# Designing an antibody Fv against a HicA family toxin

The target is a type II toxin-antitoxin system HicA family toxin from a Verrucomicrobiota bacterium: MRTLPEISGNALVTCLCRHWDYHLIKQIGHHVRLETVNPRFQRLTIPVREKVTVELLMLILKSVAAHKRVEINQLLETL

The starting antibody Fv is: VH: EVQLLESGGGLVQPGGSLRLSCAASGFTISNYAMSWVRQAPGKGLEWVSAISGGGGSTYYADSVKGRFTISRDNSKNTLYLQMNSLRAEDTAVYYCAKASNTLGGLDFWGQGTLVTVSS VL: DIVMTQSPDSLAVSLGERATINCKSSQSKNSYFSAKLLFAWYQQKPGQPPKLLIYWASTRLSGVPDRFSGSGSGTDFTLTISSLQAEDVAVYYCQQEYNSIITFGQGTKVEIK

Structure prediction before any mutation:
């Protein structure tokens, strides 16, 4: 079983915007709202204050992978 | 190492066209967002265009929109800038720059190629 | 459109003294924290391409000396060189990214007095 990387919320947001066609919409407290329209509308909320827990990272990656119709390994390669 | 090598610059008349190339080595170009940034002689930096990693969404500065097209050829690991309807104000050194997926900013830059638009 | 305005345009500082460069964004549409996330500083020495110094407004890129620090948020950002060295003679640019559009400030030339 592959170990998930240790990653900050800032780095995760950066990757989603730079590689996965998400756009930063606004920040609400210690979270940022991202949106994408490719392939369809999706909204994500990502914590940016601290490290993303392994559990939360997996949930976010599963949601992105399902929406973008890619494998989680493809997402992991960009982190 | 990471290397970016721009080419294709030269002298061209107003209204002409030119295609810049940026050959990348040490990384797979389609995995990263890439930008073109230009600098007129003695002037500051001006962002021109970017292409995102993965799906390749493209973005342009208003000053070049409709005239310039950014693209990449993954089989050649090369970024391109097609410049049409060139104007004197497009005269600049054109830099190719790479973004990290997880760091802010443009973390690696090529040496640039000079484009001169003059009668 | 975003306009990034640096001040001063030119700065002469004695060796070993503090140099301070300010950058103000005309962008008011971003949340306070989001603007910080998409902000960077670059150094450009004569005859060279720019080099990234600081990203996310205050994080130094690996290998950048401790004398460089960034601060600020919202529309007002600052680059500080705590003890200017001869090799720090360069032009410094701030940069903001918003909706995948990148905008640079006009640059600040730093010289030894």
């Amino acid at each position: 079983m592959r170990t998930l990387p240790e990653i900050s919320g800032n780095a995760l947001v950066t990757c989603l915007c730079r590689h996965w066609d998400y756009h930063l919409i606004k920040q609400i407290g210690h979270h940022v709202r991202l949106e994408t329209v490719n392939p369809r509308f999706q909204r994500l909320t990502i914590p940016v204050r601290e490290k993303v827990t392994v559990e939360l990272l997996m949930l976010i990656l599963k949601s992105v992978a399902a929406h973008k119709r890619v494998e989680i390994n493809q997402l992991l390669e960009t982190l | 190492e990471v290397q970016l090598l721009e080419s294709g610059g030269g002298l061209v008349q107003p209204g002409g066209s030119l295609r810049l190339s940026c050959a990348a080595s040490g990384f797979t170009i389609s995995n990263y967002a890439m930008s073109w940034v230009r600098q007129a002689p003695g002037k500051g930096l001006e962002w021109v265009s970017a292409i995102s990693g993965g799906g390749g969404s493209t973005y342009y500065a208003d000053s070049v929109k409709g005239r310039f097209t950014i693209s990449r050829d993954n089989s050649k690991n090369t970024l391109y800038l097609q410049m049409n309807s060139l104007r004197a104000e497009d005269t600049a050194v054109y830099y190719c720059a790479k973004a990290s997926n997880t760091l802010g900013g443009l973390d690696f830059w090529g040496q640039g190629t000079l484009v001169t638009v003059s009668s | 459109d975003i306009v990034m305005t640096q001040s001063p345009d030119s700065l002469a500082v004695s060796l070993g003294e503090r140099a301070t460069i300010n950058c103000k964004s005309s962008q008011s549409k971003n949340s306070y924290f989001s603007a910080k996330l998409l902000f960077a500083w670059y150094q450009q020495k004569p005859g060279q391409p720019p080099k990234l110094l600081i990203y996310w407004a205050s994080t130094r890129l690996s290998g950048v000396p401790d004398r460089f620090s960034g601060s600020g948020s919202g529309t007002d950002f600052t680059l500080t060189i705590s003890s200017l060295q001869a090799e720090d003679v360069a032009v410094y640019y701030c940069q903001q990214e918003y909706n995948s559009i990148i905008t640079f400030g006009q640059g600040t030339k730093v010289e030894i007095k």

Binder residues carry H: for the heavy chain or L: for the light chain, and target residues have no prefix. Numbering is sequential along each chain. All structures and outcomes here come from computational prediction, and none has been measured experimentally.

The site centres on a helix bearing Arg18. In the starting design, this arginine forms a salt bridge with L:Glu97, rests against H:Ala33 and H:Ala99, and hydrogen-bonds to the backbones of CDR-H2 and CDR-H3. The heavy chain also reaches Asp21, His23 and the target's C-terminus. The light chain covers Asn10 and Thr14 on the helix and the strand residues Leu24 and Gln27.

## 1. H:Gly53Asp

H:Gly53Asp is predicted to be severely damaging relative to the starting design. The glycine makes a backbone-to-backbone hydrogen bond with Arg18, whereas the variant cannot be placed reliably on the target. Such a close approach may leave no room for a side chain, even one whose charge complements arginine.

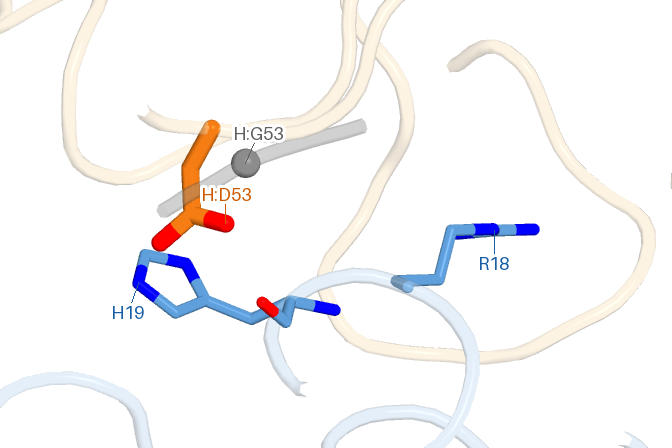
H:Gly53Asp overlaid on the earlier pose near Arg18 and His19, with the old residue gray, the new one orange and target residues blue. In every panel, a dashed line is a polar contact in that particular model; the discussion ignores those that don't recur across predictions.

## 2. H:Tyr59Arg + L:Phe33Asp

Computed binding goes down with H:Tyr59Arg + L:Phe33Asp. The tyrosine lies against His23, while the arginine only grazes His23 and Asp21. L:Asp33 keeps the phenylalanine's contact with Gln27 and adds a hydrogen bond there, but gives up Val48. H:Ser57 also loses its bond to Asp21. Lost aromatic packing at either position could be responsible.

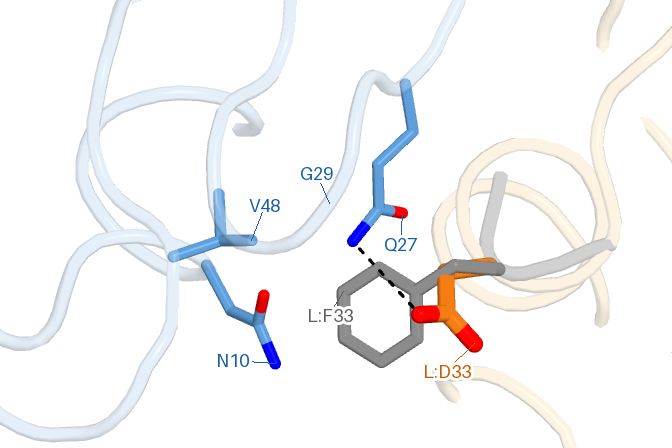
L:Phe33Asp with Asn10, Gln27, Gly29 and Val48.

## 3. H:Ala33Phe + L:Ala35Ile

H:Ala33Phe + L:Ala35Ile is predicted to be advantageous and becomes the best design so far. The phenylalanine meets Arg18 as the alanine did, but offers a broad ring, which generally suits arginine. L:Ile35 reaches Leu24 and Gln27, where alanine had no lasting contact. Added packing from either or both apparently outweighs the loss of the backbone hydrogen bonds from H:Leu103 and H:Gly105 to Arg18.

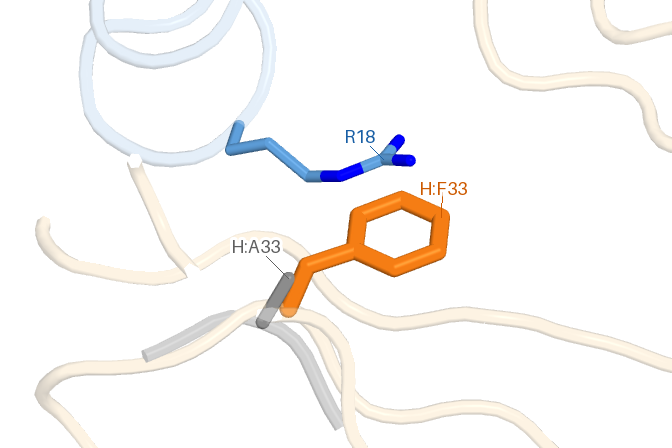
H:Ala33Phe beside Arg18.

## 4. H:Ala99Gly + L:Tyr32Leu

With H:Ala99Gly + L:Tyr32Leu, computed binding goes up, and both substitutions are carried forward. H:Gly99 gives up most of the alanine's contact with Arg18, while H:Leu103 and H:Gly105 regain their bonds to it. Removing a methyl group may let the arginine settle beside H:Phe33. However, L:Leu32 now brushes Ile25 and Lys26, where tyrosine made no consistent contact, so it may contribute too.

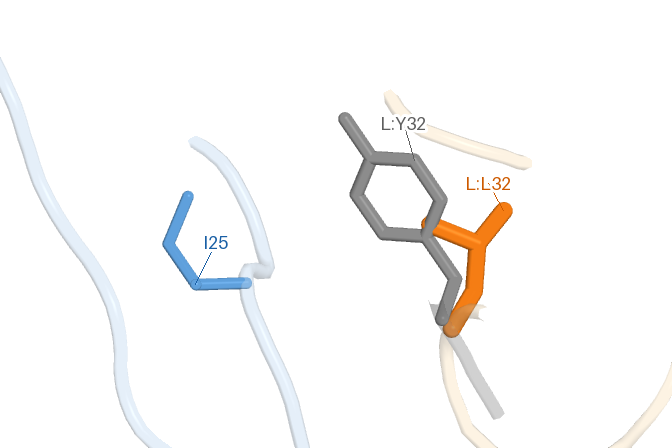
L:Tyr32Leu beside Ile25.

## 5. H:Ser57Asn + H:Asn101Leu

The variant H:Ser57Asn + H:Asn101Leu is predicted to be damaging. H:Asn57 preserves the serine's hydrogen bond to Asp21. H:Asn101 lies against Cys15 and bonds to the backbones of Cys15 and Thr78, whereas leucine merely rests on Thr78. Those lost polar contacts are the likelier cause, and a new bond from L:Tyr98 to the Leu24 backbone does not compensate.

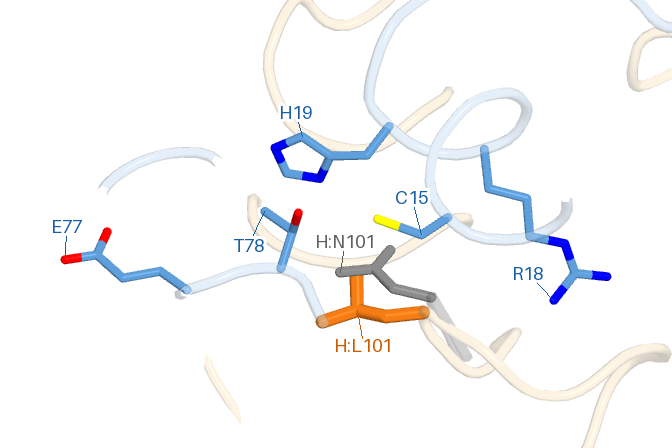
H:Asn101Leu with Cys15, Arg18, His19, Glu77 and Thr78.

## 6. H:Thr102Tyr

H:Thr102Tyr lowers computed binding. Tyrosine retains the threonine's contact with Leu79 and adds Ala11, but neighbouring H:Asn101 loses its Cys15 packing and its Thr78 bond. L:Leu37 also parts from Leu24. The large ring seems to gain its own contact by displacing other parts of the interface.

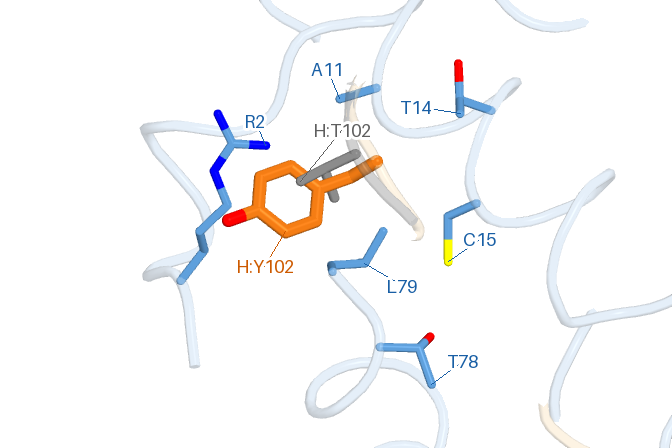
H:Thr102Tyr among residues including Ala11, Cys15, Thr78 and Leu79.

## 7. H:Gly53Pro

Computed binding goes down sharply with H:Gly53Pro. Proline presses against Arg18 and His19, but the backbone bond to Arg18 disappears and the binder shifts. H:Asn31 loses its bond to His19, H:Ser57 its bond to Asp21, and H:Asn101 its packing against Cys15. Together with the aspartate result, this suggests that the position needs glycine's small size or backbone freedom.

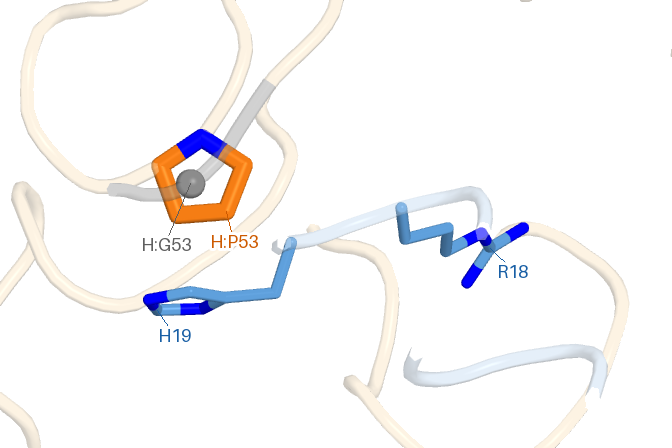
H:Gly53Pro beside Arg18 and His19.

## 8. H:Asn101Tyr + L:Ile35Asp

H:Asn101Tyr + L:Ile35Asp is predicted to be severely damaging. No trustworthy complex emerges, so only the old contacts offer clues. Tyrosine may be too bulky for the asparagine's place by Cys15 and Thr78, while aspartate puts a charge where isoleucine covers Leu24 and Gln27. Either could account for the loss.

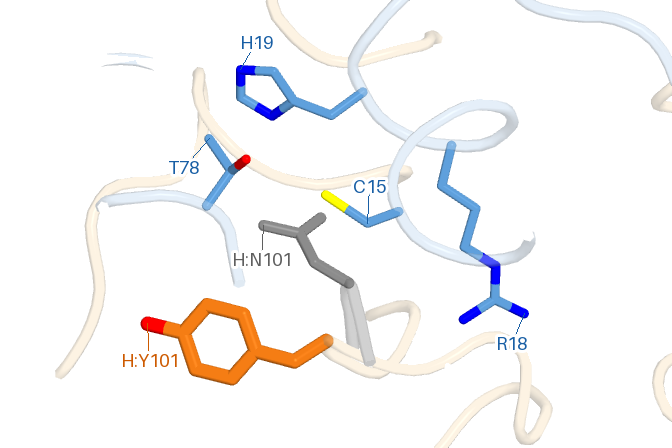
H:Asn101Tyr overlaid on the earlier pose, with Cys15, Arg18, His19 and Thr78.

## 9. H:Asn101Thr + L:Tyr98Leu

H:Asn101Thr + L:Tyr98Leu is predicted to be tolerated, but brings no clear gain and is not kept. Threonine preserves the asparagine's hydrogen bonds to the Cys15 and Thr78 backbones, though not its Cys15 packing. L:Leu98 skims Leu24 as the tyrosine did, and L:Asn99 gains contact there. A compact polar residue appears to suit H:101 better than leucine or tyrosine, although each comparison includes a second substitution.

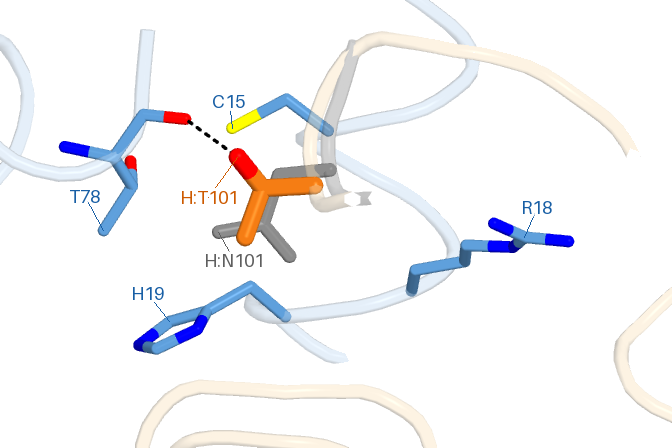
H:Asn101Thr with Cys15, Arg18, His19 and Thr78.

## 10. H:Ser52Glu + H:Ser100Glu

With H:Ser52Glu + H:Ser100Glu, computed binding falls steeply. H:Ser52 lightly touches Arg18 and H:Ser100 bonds to it through the backbone, but the variant has no dependable placement. Glutamate at H:52 might repel nearby Asp21, and at H:100 it might distort the loop around Arg18. The pairing leaves these possibilities unresolved.

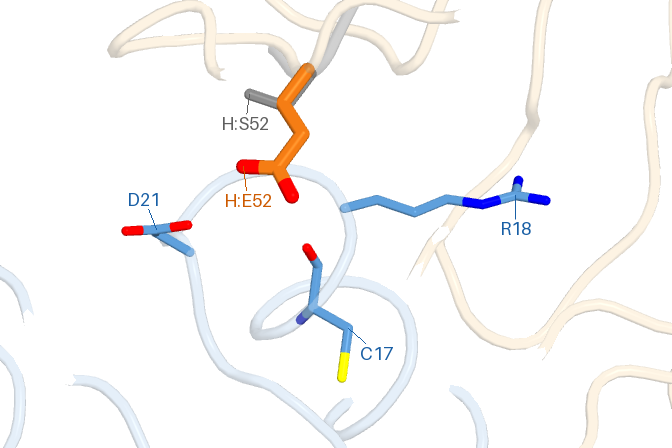
H:Ser52Glu overlaid on the earlier pose, with Cys17, Arg18 and Asp21.

## 11. L:Trp56Thr

L:Trp56Thr is predicted to be damaging. Tryptophan covers Asn10 and Ala11 and hydrogen-bonds to Thr14, whereas threonine scarcely reaches Asn10. L:Leu37 also loses Leu24. New bonds from H:Ser52 to Asp21 and H:Gly54 to His19 do not make up the difference, which suggests that this end of the helix favors the indole's combination of broad surface and hydrogen-bond donor.

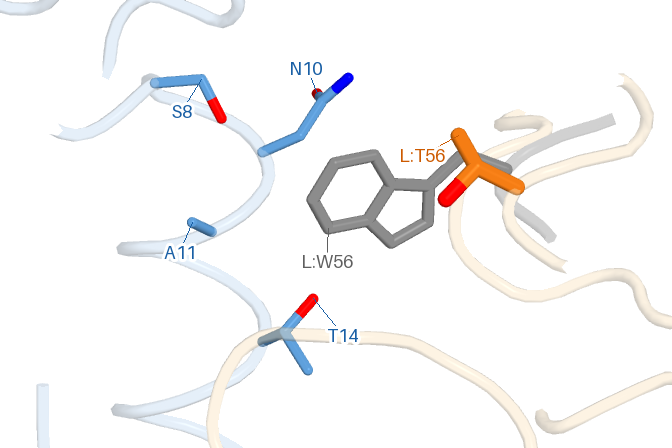
L:Trp56Thr with Ser8, Asn10, Ala11 and Thr14.

## 12. H:Ser52Lys

Computed binding goes up with H:Ser52Lys, making this variant the best design so far. Where serine only grazes Arg18, lysine lies along Cys17 and Asp21, forms a salt bridge with Asp21, and hydrogen-bonds to the backbones of Cys17 and Tyr22. A carboxylate and backbone carbonyls are natural partners for its ammonium group, which probably explains the gain.

Elsewhere, H:Tyr59 gains a bond to Asp21, L:Leu38 meets Leu24 and L:Tyr98 meets Ile25. In exchange, H:Asn101 loses its Cys15 packing and Thr78 bond, and H:Leu103 its bond to Arg18.

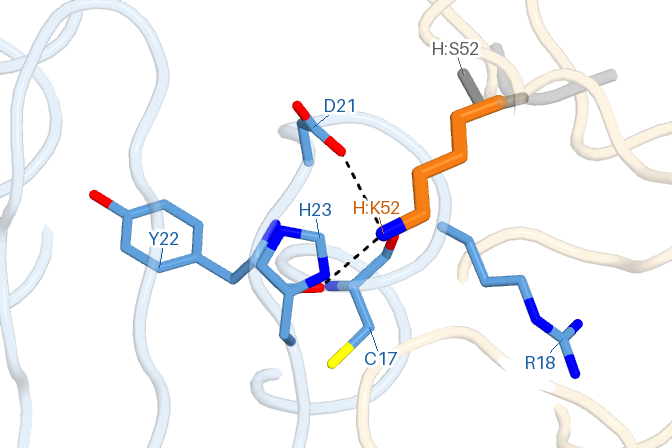
H:Ser52Lys with Cys17, Arg18, Asp21, Tyr22 and His23.

## 13. L:Ser31Arg

L:Ser31Arg leaves computed binding essentially unchanged and is not adopted. Although the serine contacts Gln27 in the starting design, it has no persistent partner by this stage. Arginine finds none either, which is consistent with the neutral outcome.

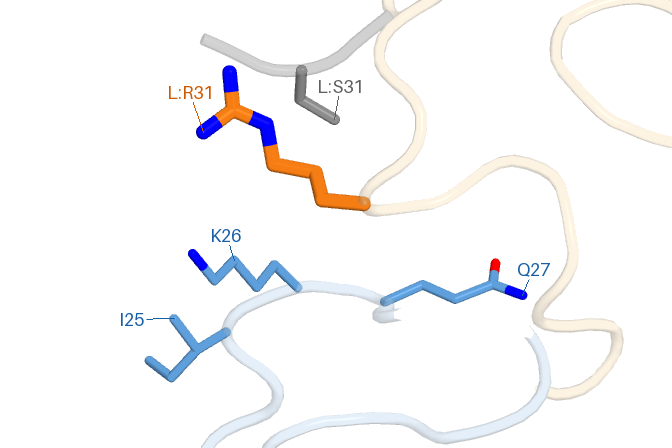
L:Ser31Arg, with the old binder overlaid on the new pose, near Ile25, Lys26 and Gln27.

## 14. H:Asn31Ser + H:Leu103Trp

H:Asn31Ser + H:Leu103Trp is predicted to be damaging. The backbone bond from H:31 to His19 survives. H:Leu103 lightly touches Thr14 and Arg18, while tryptophan brushes only Thr14. Further away, H:Lys52 loses its Cys17 packing, L:Tyr98 its Ile25 contact and L:Asn99 its backbone bond to Leu24, although L:Phe33 gains Gln27 and L:Ser34 gains Leu24. The local contacts explain little, so the cost may lie in this wider rearrangement.

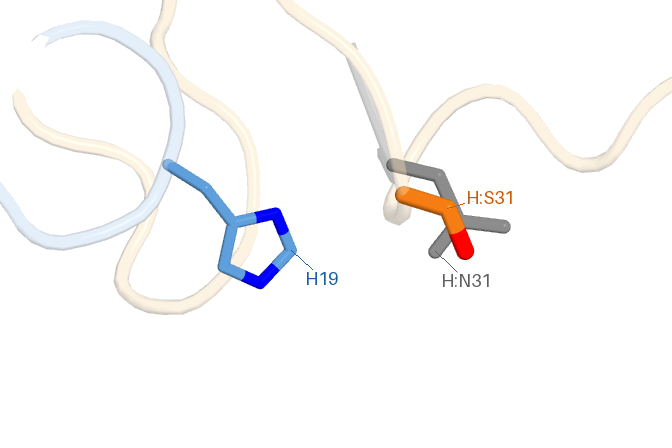
H:Asn31Ser beside His19.

## 15. L:Ser34Thr

L:Ser34Thr is predicted to be tolerated, without a clear gain, and is not carried forward. Serine and threonine both make only glancing contact with Gln27, so the extra methyl group seems to have little to act on.

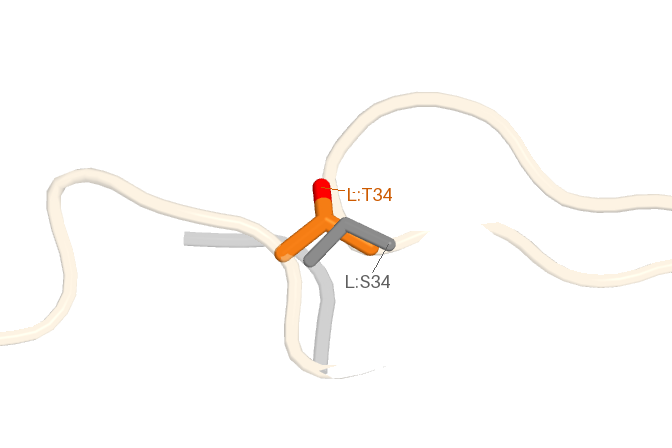
L:Ser34Thr, with no target residue close enough to be drawn.

## The resulting design

The best design overall comes from variant 12: VH: EVQLLESGGGLVQPGGSLRLSCAASGFTISNYFMSWVRQAPGKGLEWVSAIKGGGGSTYYADSVKGRFTISRDNSKNTLYLQMNSLRAEDTAVYYCAKGSNTLGGLDFWGQGTLVTVSS VL: DIVMTQSPDSLAVSLGERATINCKSSQSKNSLFSIKLLFAWYQQKPGQPPKLLIYWASTRLSGVPDRFSGSGSGTDFTLTISSLQAEDVAVYYCQQEYNSIITFGQGTKVEIK

It carries H:Ala33Phe + H:Ser52Lys + H:Ala99Gly + L:Tyr32Leu + L:Ala35Ile. Its computed binding is far better than that of the starting design, and its interface is predicted with confidence.

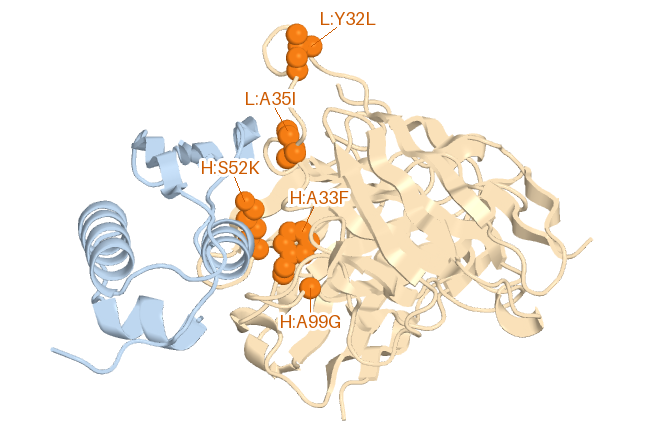
The final complex, with the target pale blue, the binder pale orange and side chains that differ from the start as orange spheres.

## What this target wants

The predictions favor a close fit around Arg18, held by the backbones of H:Gly53, H:Ser100 and H:Gly105. The clearest side-chain preferences come from single substitutions: glycine at H:53, lysine at H:52 to engage Asp21 and the nearby backbone, and tryptophan at L:56 over Asn10, Ala11 and Thr14.

Paired substitutions give more tentative support to an aromatic ring at H:33 and glycine at H:99 beside Arg18, a compact polar residue at H:101 by Cys15, and aliphatic residues at L:32 and L:35 along the strand from Leu24 to Gln27. L:31 and L:34 tolerate the changes tried.

The predictions disfavor replacing H:Gly53, shrinking L:Trp56 or placing a bulky ring at H:102. With less certainty, they also argue against large residues at H:101 and H:103, acidic ones at H:52, H:100 and L:35, and removing the rings of H:Tyr59 and L:Phe33 together.